The target is a DUF4394 domain-containing protein from Alphaproteobacteria.

Target sequence: MPAQDPFQLYQRGASAPAADAFSITPNDGTDLATAARAIYVGGGGDLAVVTLGGTSITFVSVAAGSVLPCSVARVLATNTTATDIVGLV

Starting minibinder sequence: SSNFIDYEEFSIDQLQFLLAAIDVILDIEEKDGKASPEALANLYEQRGEIEKALREKEAKEANQ

Backbone model:
Amino acid sequence: MPAQDPFQLYQRGASAPAADAFSITPNDGTDLATAARAIYVGGGGDLAVVTLGGTSITFVSVAAGSVLPCSVARVLATNTTATDIVGLV
Amino acid sequence: SSNFIDYEEFSIDQLQFLLAAIDVILDIEEKDGKASPEALANLYEQRGEIEKALREKEAKEANQ
Repeated sequence: MPAQDPFQLYQRGASAPAADAFSITPNDGTDLATAARAIYVGGGGDLAVVTLGGTSITFVSVAAGSVLPCSVARVLATNTTATDIVGLV
Repeated sequence: SSNFIDYEEFSIDQLQFLLAAIDVILDIEEKDGKASPEALANLYEQRGEIEKALREKEAKEANQ
């Protein structure tokens, strides 16, 4: 699948596509209903995730007010201390 | 902290998505949000960095 095909999102100089947002409650046993393309952290801390590729990653000391560009399938309760977590699609 | 992200490595598509994402978050936080002033300041700073990177990439594309 061509990840760099600009023609999929192509509208040169035009408005960016609207993102949709959903609140996330970290949960070790449940995937997000829709995988996120980015994660917002409103309350700073650690954010433990499982990526779409199945890799477990913990982002350490994420600053409050950060939008992290990562494809996420699940946000884990274990090792997550960040709060006000929002997924974006 | 927020200035260590190198947005030059992101594609135009990724930058456009991130900018739209920040704007969705800002809208939420202004209506019903609980964002601290610190979080809002960081969001606006990140938005400015992304806008700058996007304009620079678009300008390079226009000059080919």

All structures and effects on binding described here come from computational prediction, not from laboratory measurement.

## Design 1

Glu29Tyr and Gln46Asp leave predicted affinity essentially unchanged, so the starting binder remains the template. In helix 1, Tyr29 keeps glutamate's hydrogen bond and packing with target Tyr40 while removing a negative charge near target Asp84. In helix 2, the shorter Asp46 loses glutamine's packing and backbone hydrogen bond with target Val67. The effects may cancel, or both may be small.

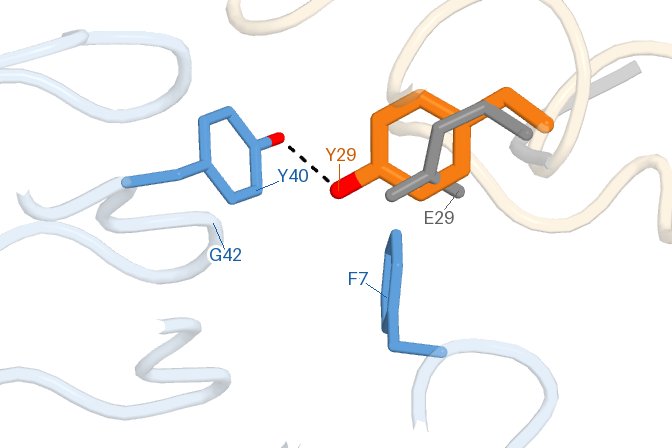
Glu29Tyr near target Tyr40 and Gly42, with the old side chain gray, the new one orange and target residues blue. The close-ups each come from a single predicted structure, whose polar contacts are dashed; the text goes by what most predictions agree on, which may be fewer bonds.

## Design 2

With Asn42Phe, Leu43Ser and Gln46Val, predicted binding is far weaker, and no reliable pose emerges. In the template, Asn42 hydrogen-bonds to target Ser66 and the Ala64 backbone, while Leu43 rests against target Tyr40 and Gly65. Removing two amides and a hydrophobic side chain together probably undermines the hold of helix 2.

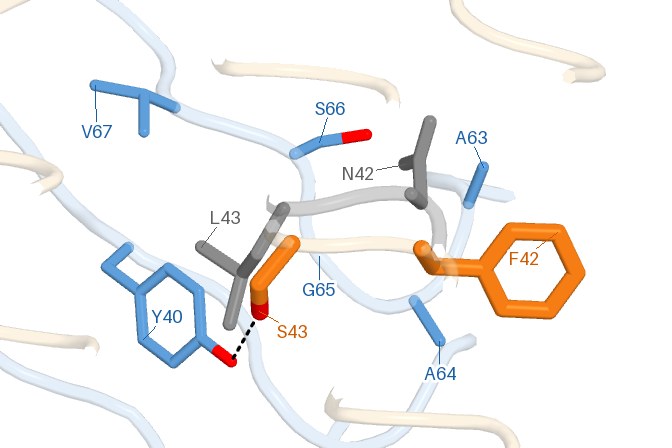
Asn42Phe and Leu43Ser beside target Tyr40 and Ala63 through Val67.

## Design 3

Val24Ser, Ala39Arg and Glu58Lys make no appreciable difference to predicted affinity, and the template stays. Ser24 trades packing on target Ala19 for a hydrogen bond to its backbone. Where Ala39 meets only target Ala64, arginine reaches farther, hydrogen-bonding to the target's Gly42 backbone and forming a salt bridge with its Asp84. Residue 58 stays off the interface. The pose shifts, and the added polar contacts may merely repay the cost of shedding water.

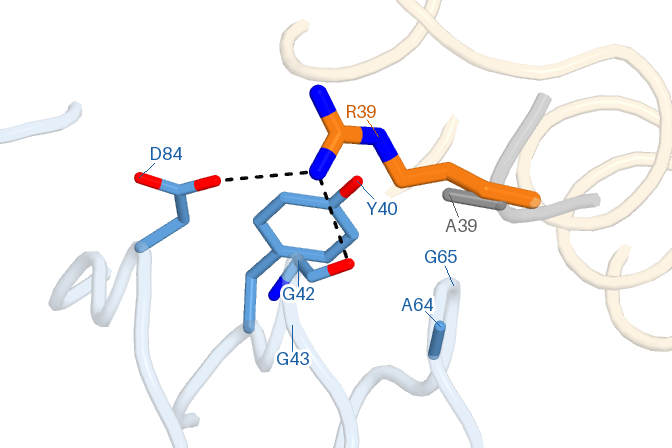
Ala39Arg with target Gly42, Ala64, Gly65 and Asp84.

## Design 4

Leu18Lys, Leu43Ile and Glu61Asp bring a large predicted loss. Leu18, in helix 1, packs against target Pro69, whereas lysine only grazes it. Ile43 retains leucine's partners, and residue 61 has none. A charge replacing a nonpolar contact is a plausible cause, although the branching of Ile43 could also suit its helix less well.

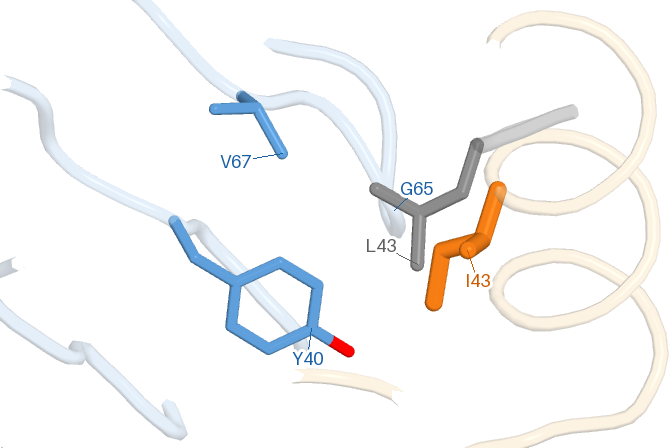
Leu43Ile beside target Tyr40, Gly65 and Val67.

## Design 5

Predicted affinity decreases sharply with Ser1Phe, Asp13Phe and Ile22Asp. Phe1 finds no lasting partner, and Phe13 gains a contact with target Ser15. Ile22 lies against target Val67, which aspartate scarcely reaches. A carboxylate beside this hydrophobic side chain is the likeliest liability.

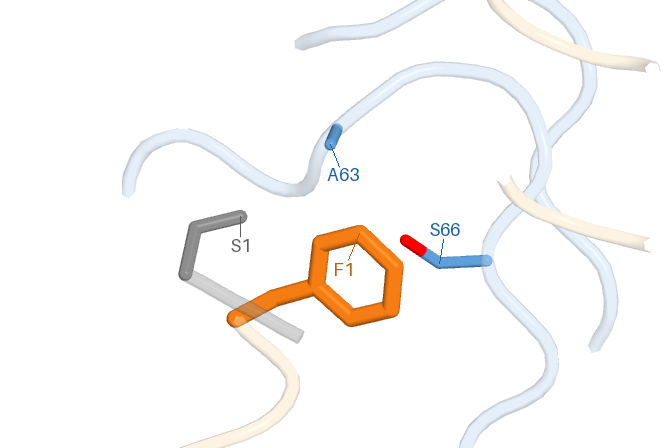
Ser1Phe near target Ala63 and Ser66.

## Design 6

The Leu18Ala and Ile22Met design is expected to be a much weaker binder. Met22 still meets target Val67, but Ala18 is too short to reach target Pro69. The pose shifts, and binder Asn42 loses its packing on target Gly65. As in design 4, the result suggests that position 18 needs nonpolar bulk.

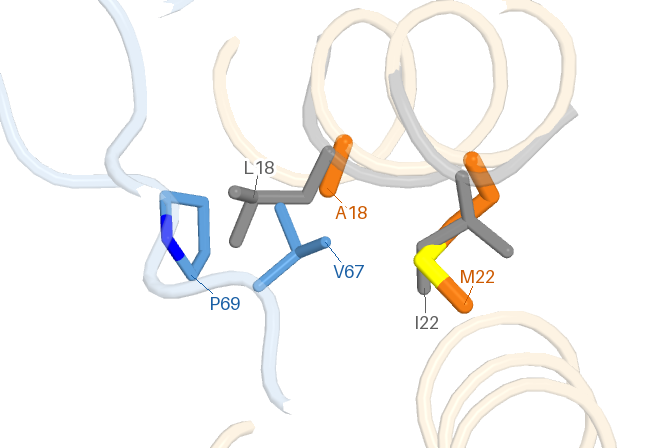
Leu18Ala and Ile22Met with target Val67 and Pro69.

## Design 7

Glu38Ile, Asn42Tyr and Gln46Ala make predicted binding much weaker. Residue 38 only brushes target Ala64 in either form. Tyr42 lies across target Ala63, Gly65 and Ser66 without asparagine's hydrogen bonds, and Ala46 loses contact altogether. Since design 1 tolerates losing the Gln46 hydrogen bond, suspicion falls more on position 42.

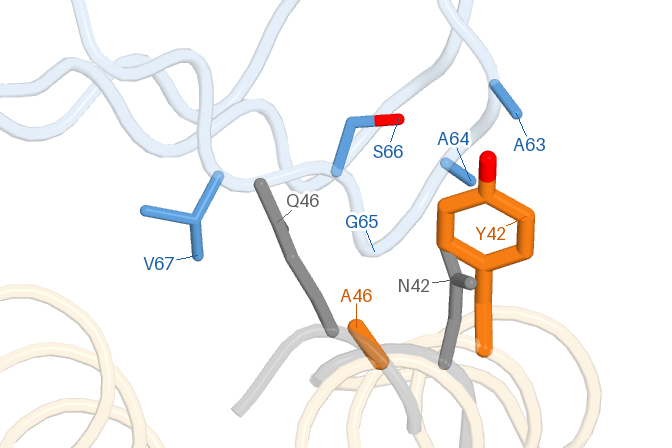
Asn42Tyr and Gln46Ala along target Ala63 through Val67.

## Design 8

Ala21Ile and Ile22Lys cause a steep predicted loss, with no dependable pose. In the template, these helix 1 neighbors contact target Leu88 and Val67, respectively. Isoleucine may crowd a space suited to a methyl group, while lysine brings charge to a nonpolar surface.

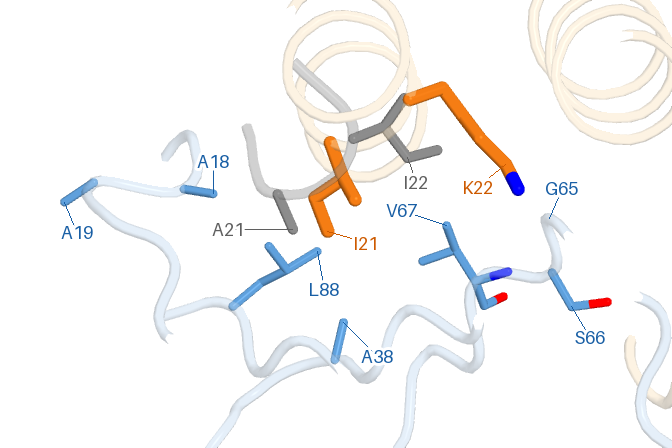
Ala21Ile and Ile22Lys near target Ala19, Ala38, Val67 and Leu88.

## Design 9

For Gln16Leu, Ala39Tyr and Leu43Met, predicted affinity decreases greatly, and the binder cannot be placed with confidence. Gln16 has no steady partner in the template, which points toward the helix 2 mutations beside target Ala64, Gly65 and Tyr40. Size alone is unlikely to explain any problem at position 39, since design 3 accommodates arginine, but a rigid ring may fit less easily.

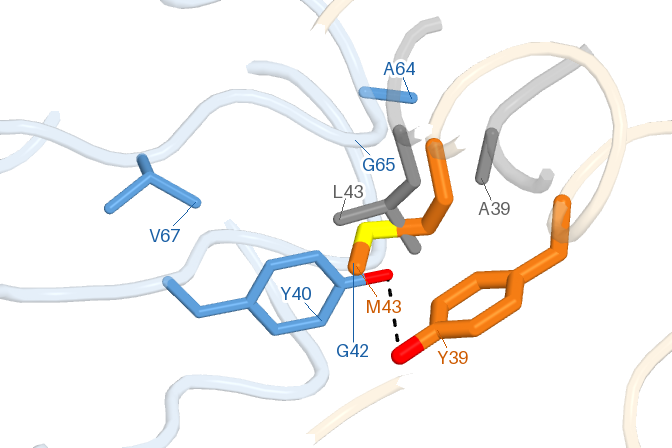
Ala39Tyr and Leu43Met near target Tyr40, Ala64 and Gly65.

## Design 10

Phe17Ala, Asn42Asp and Glu61Gln give far weaker predicted binding and no trustworthy pose. The template's Phe17 spreads its ring over target Ala19, Arg37, Ala38, Leu88 and Val89, a patch that alanine cannot cover. Losing this apparent anchor probably matters, though Asp42 also removes an amide hydrogen-bond donor. Glu61 lies outside the interface.

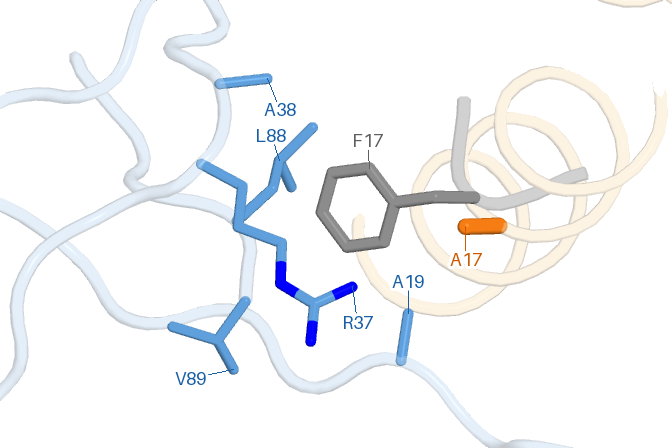
Phe17Ala with target Ala19, Arg37, Ala38, Leu88 and Val89.

## Design 11

Predicted affinity decreases with Ala20Val, Ala21Gly and Gln46Leu. Val20 makes fuller contact with target Ala19, but Gly21 lacks the methyl group that meets target Leu88. Leu46 keeps the packing on target Val67 without the hydrogen bond. Binder Ile22 and Val24 also lose their packing, so glycine may loosen helix 1.

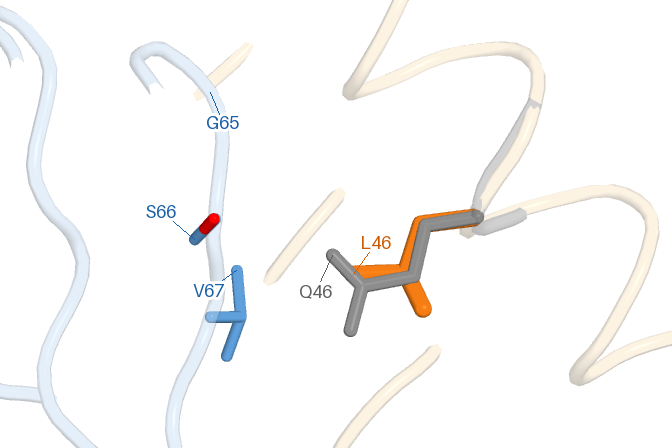
Gln46Leu beside target Gly65, Ser66 and Val67.

## Design 12

Ala20Asp and Leu43Tyr produce a large predicted loss. Asp20 gives up alanine's faint contact with target Ala19. Tyr43 gains a hydrogen bond to target Tyr40 but loses leucine's contact with target Gly65. The pose shifts and binder Phe17 leaves target Leu88, suggesting that the larger ring disturbs the fit of both helices.

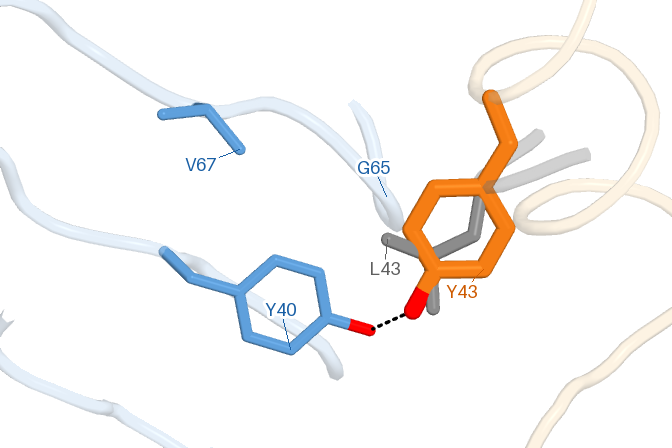
Leu43Tyr with target Tyr40, Gly65 and Val67.

## Design 13

With Phe10Gln, Ile25Phe and Ala39Gly, the design is expected to be a far weaker binder. Gln10, in the N-terminal loop, loses target Pro69, and Gly39 hardly meets target Ala64. Phe25 keeps isoleucine's contacts with target Tyr40, Val86 and Leu88 and adds Val67. However, the pose shifts, and binder Phe17, Ala21 and Val24 each lose a contact. The ring may wedge helix 1 away.

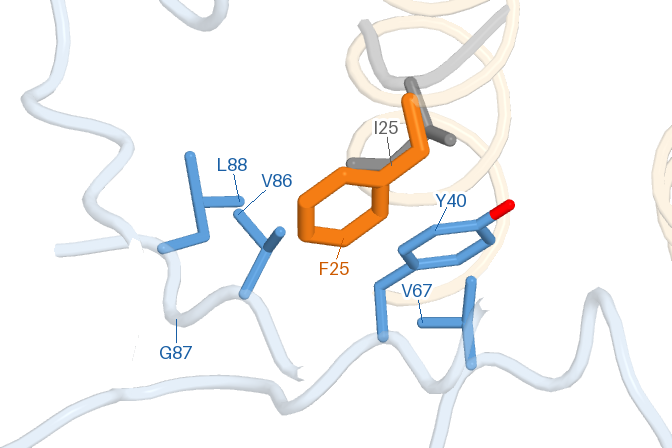
Ile25Phe among target Tyr40, Val67, Val86 and Leu88.

## Design 14

Predicted affinity increases with Glu9Ala and Val24Leu, and this design becomes the template. Valine at position 24 meets only target Ala19, whereas the longer leucine extends over target Asp20 and Ala21 too. Residue 9 has no steady contact before or after. Broader packing is the visible explanation, although removing the glutamate's charge may contribute.

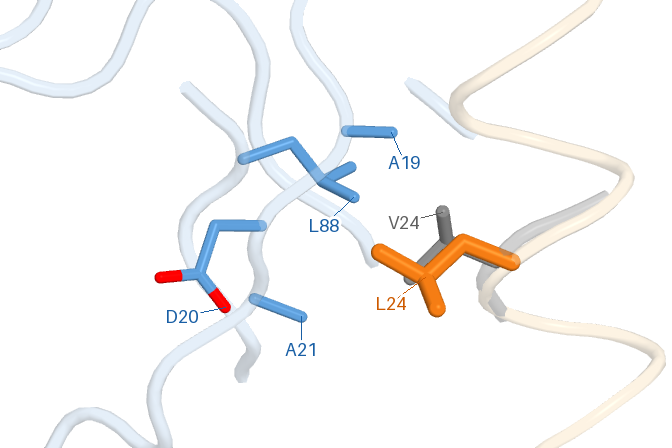
Val24Leu against target Ala19, Asp20 and Ala21.

## Design 15

Ile25Leu, Asn42Ala and Gln46Tyr yield a large predicted loss against the new template. Leu25 keeps isoleucine's partners. Ala42 and Tyr46 still touch target Gly65 and Ser66, respectively, but their predecessors' hydrogen bonds are gone, and binder Ile22 and Leu43 lose packing. Nonpolar contact seems a poor substitute along this stretch of target backbone.

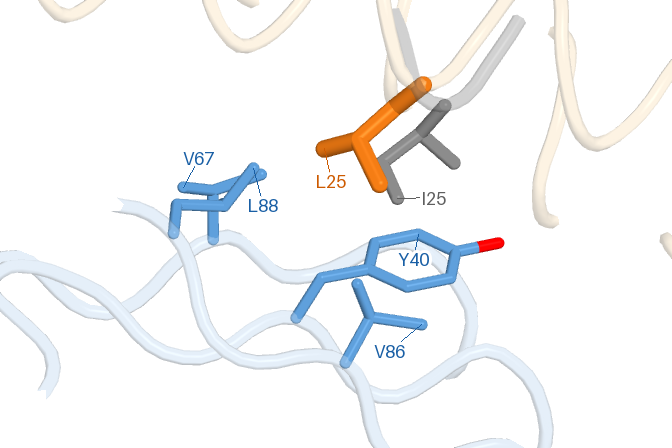
Ile25Leu among target Tyr40, Val67, Val86 and Leu88.

## Design 16

Predicted binding is much weaker with Phe10Leu and Leu24Trp. Leu10 still meets target Pro69, and Trp24 adds target Ala18 to leucine's partners, but binder Ile25 loses target Val86. The indole may be too bulky for its neighbor to stay seated.

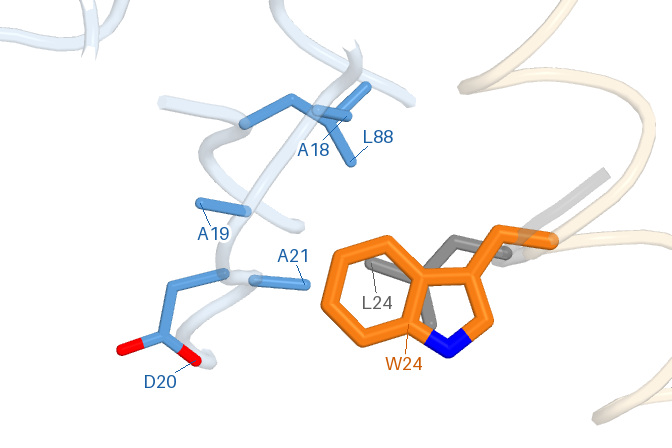
Leu24Trp over target Ala18 through Ala21.

## Design 17

The Leu18Phe and Glu29Ile design is expected to be a weaker binder. Phe18 preserves the contact with target Pro69. Ile29 removes the charge near target Asp84 but loses the hydrogen bond to target Tyr40, which it barely reaches. Tyr29 keeps that bond in design 1 with no predicted loss, hinting that it matters more than the charge.

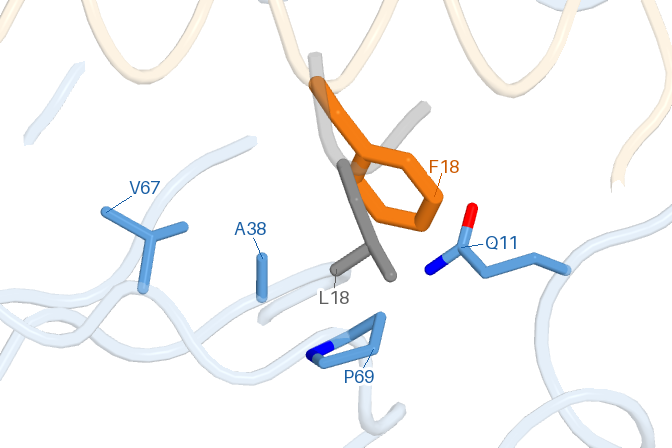
Leu18Phe near target Val67 and Pro69.

## Design 18

Gln16Leu, Ala20Leu and Asn42Asp result in a predicted loss. Leu16 drops a marginal contact with target Pro17, while Leu20 maintains alanine's packing there. Asp42 stays against target Gly65 but loses the hydrogen bonds to target Ala64 and Ser66. A carboxylate cannot donate to a backbone carbonyl, which plausibly explains why this near match in shape falls short.

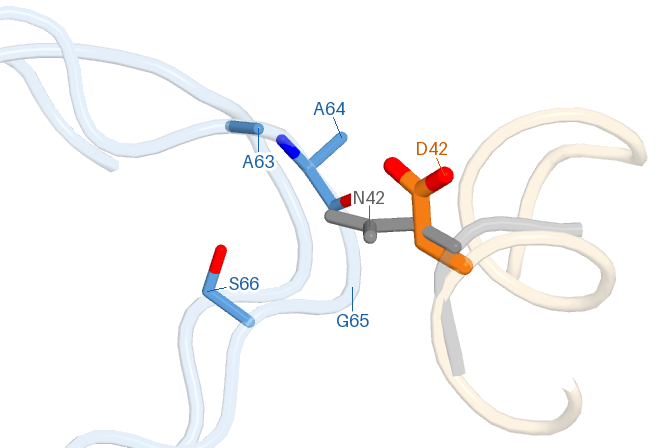
Asn42Asp beside target Ala63 through Ser66.

## Design 19

With Ser2Asn, Ile5Val and Phe10Met, predicted affinity increases, and all three mutations are kept. Unlike serine, Asn2 hydrogen-bonds to the backbone of target Val67. Val5 and Met10 both remain on target Pro69, and the unchanged binder Phe4 now packs against target Phe59, Val62 and Leu68. The mutations may together let the N-terminal loop settle onto this hydrophobic patch, though their individual shares are unknown.

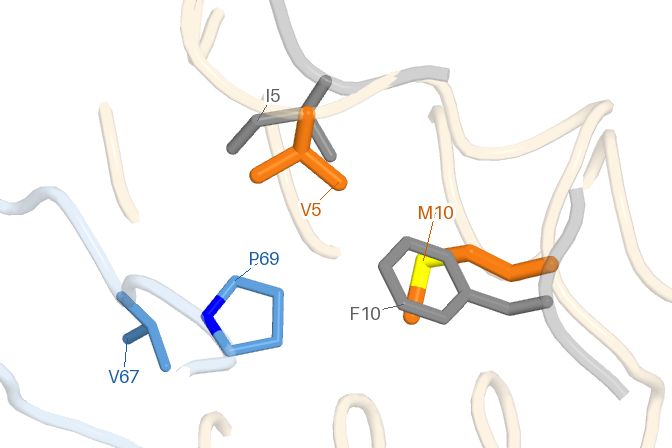
Ile5Val and Phe10Met with target Val67 and Pro69.

## What the target favors

Design 19 is the best overall and has a confidently predicted interface. It carries Ser2Asn, Ile5Val, Glu9Ala, Phe10Met and Val24Leu.

Final sequence: SNNFVDYEAMSIDQLQFLLAAIDLILDIEEKDGKASPEALANLYEQRGEIEKALREKEAKEANQ

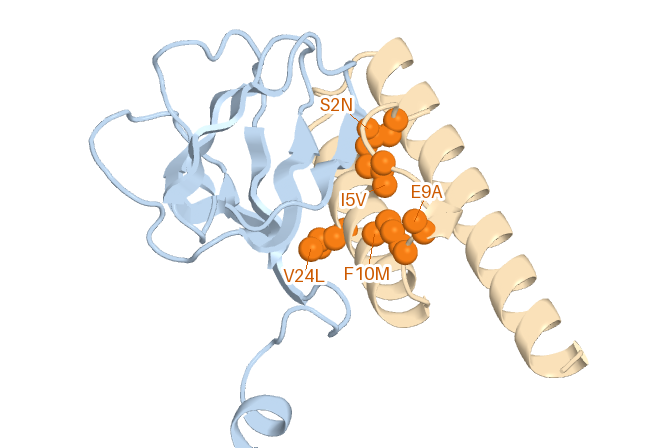
The final complex, with the target pale blue, the binder pale orange and side chains that differ from the start as orange spheres.

Because every design combines mutations, preferences at single positions are inferences. In helix 1, the predictions favor a closely fitted nonpolar face: aromatic Phe17 over target Arg37, Ala38 and Leu88, small Ala21 against target Leu88, and medium aliphatic side chains at 18, 22, 24 and 25. Position 29 appears to suit a hydrogen-bond partner for target Tyr40.

In helix 2, they favor leucine at 43 and asparagine at 42, bonded to target Ala64 and Ser66. Gln46 adds backbone hydrogen bonds but seems less essential. The N-terminal loop extends the interface through an amide at 2 and hydrophobic side chains at 4, 5 and 10.

The predictions argue against charges at 18 and 22, truncating Phe17 or Leu18, glycine at 21 or 39, replacing Asn42, and aromatic rings at 24, 25 or 43, where a new contact comes with the loss of existing ones.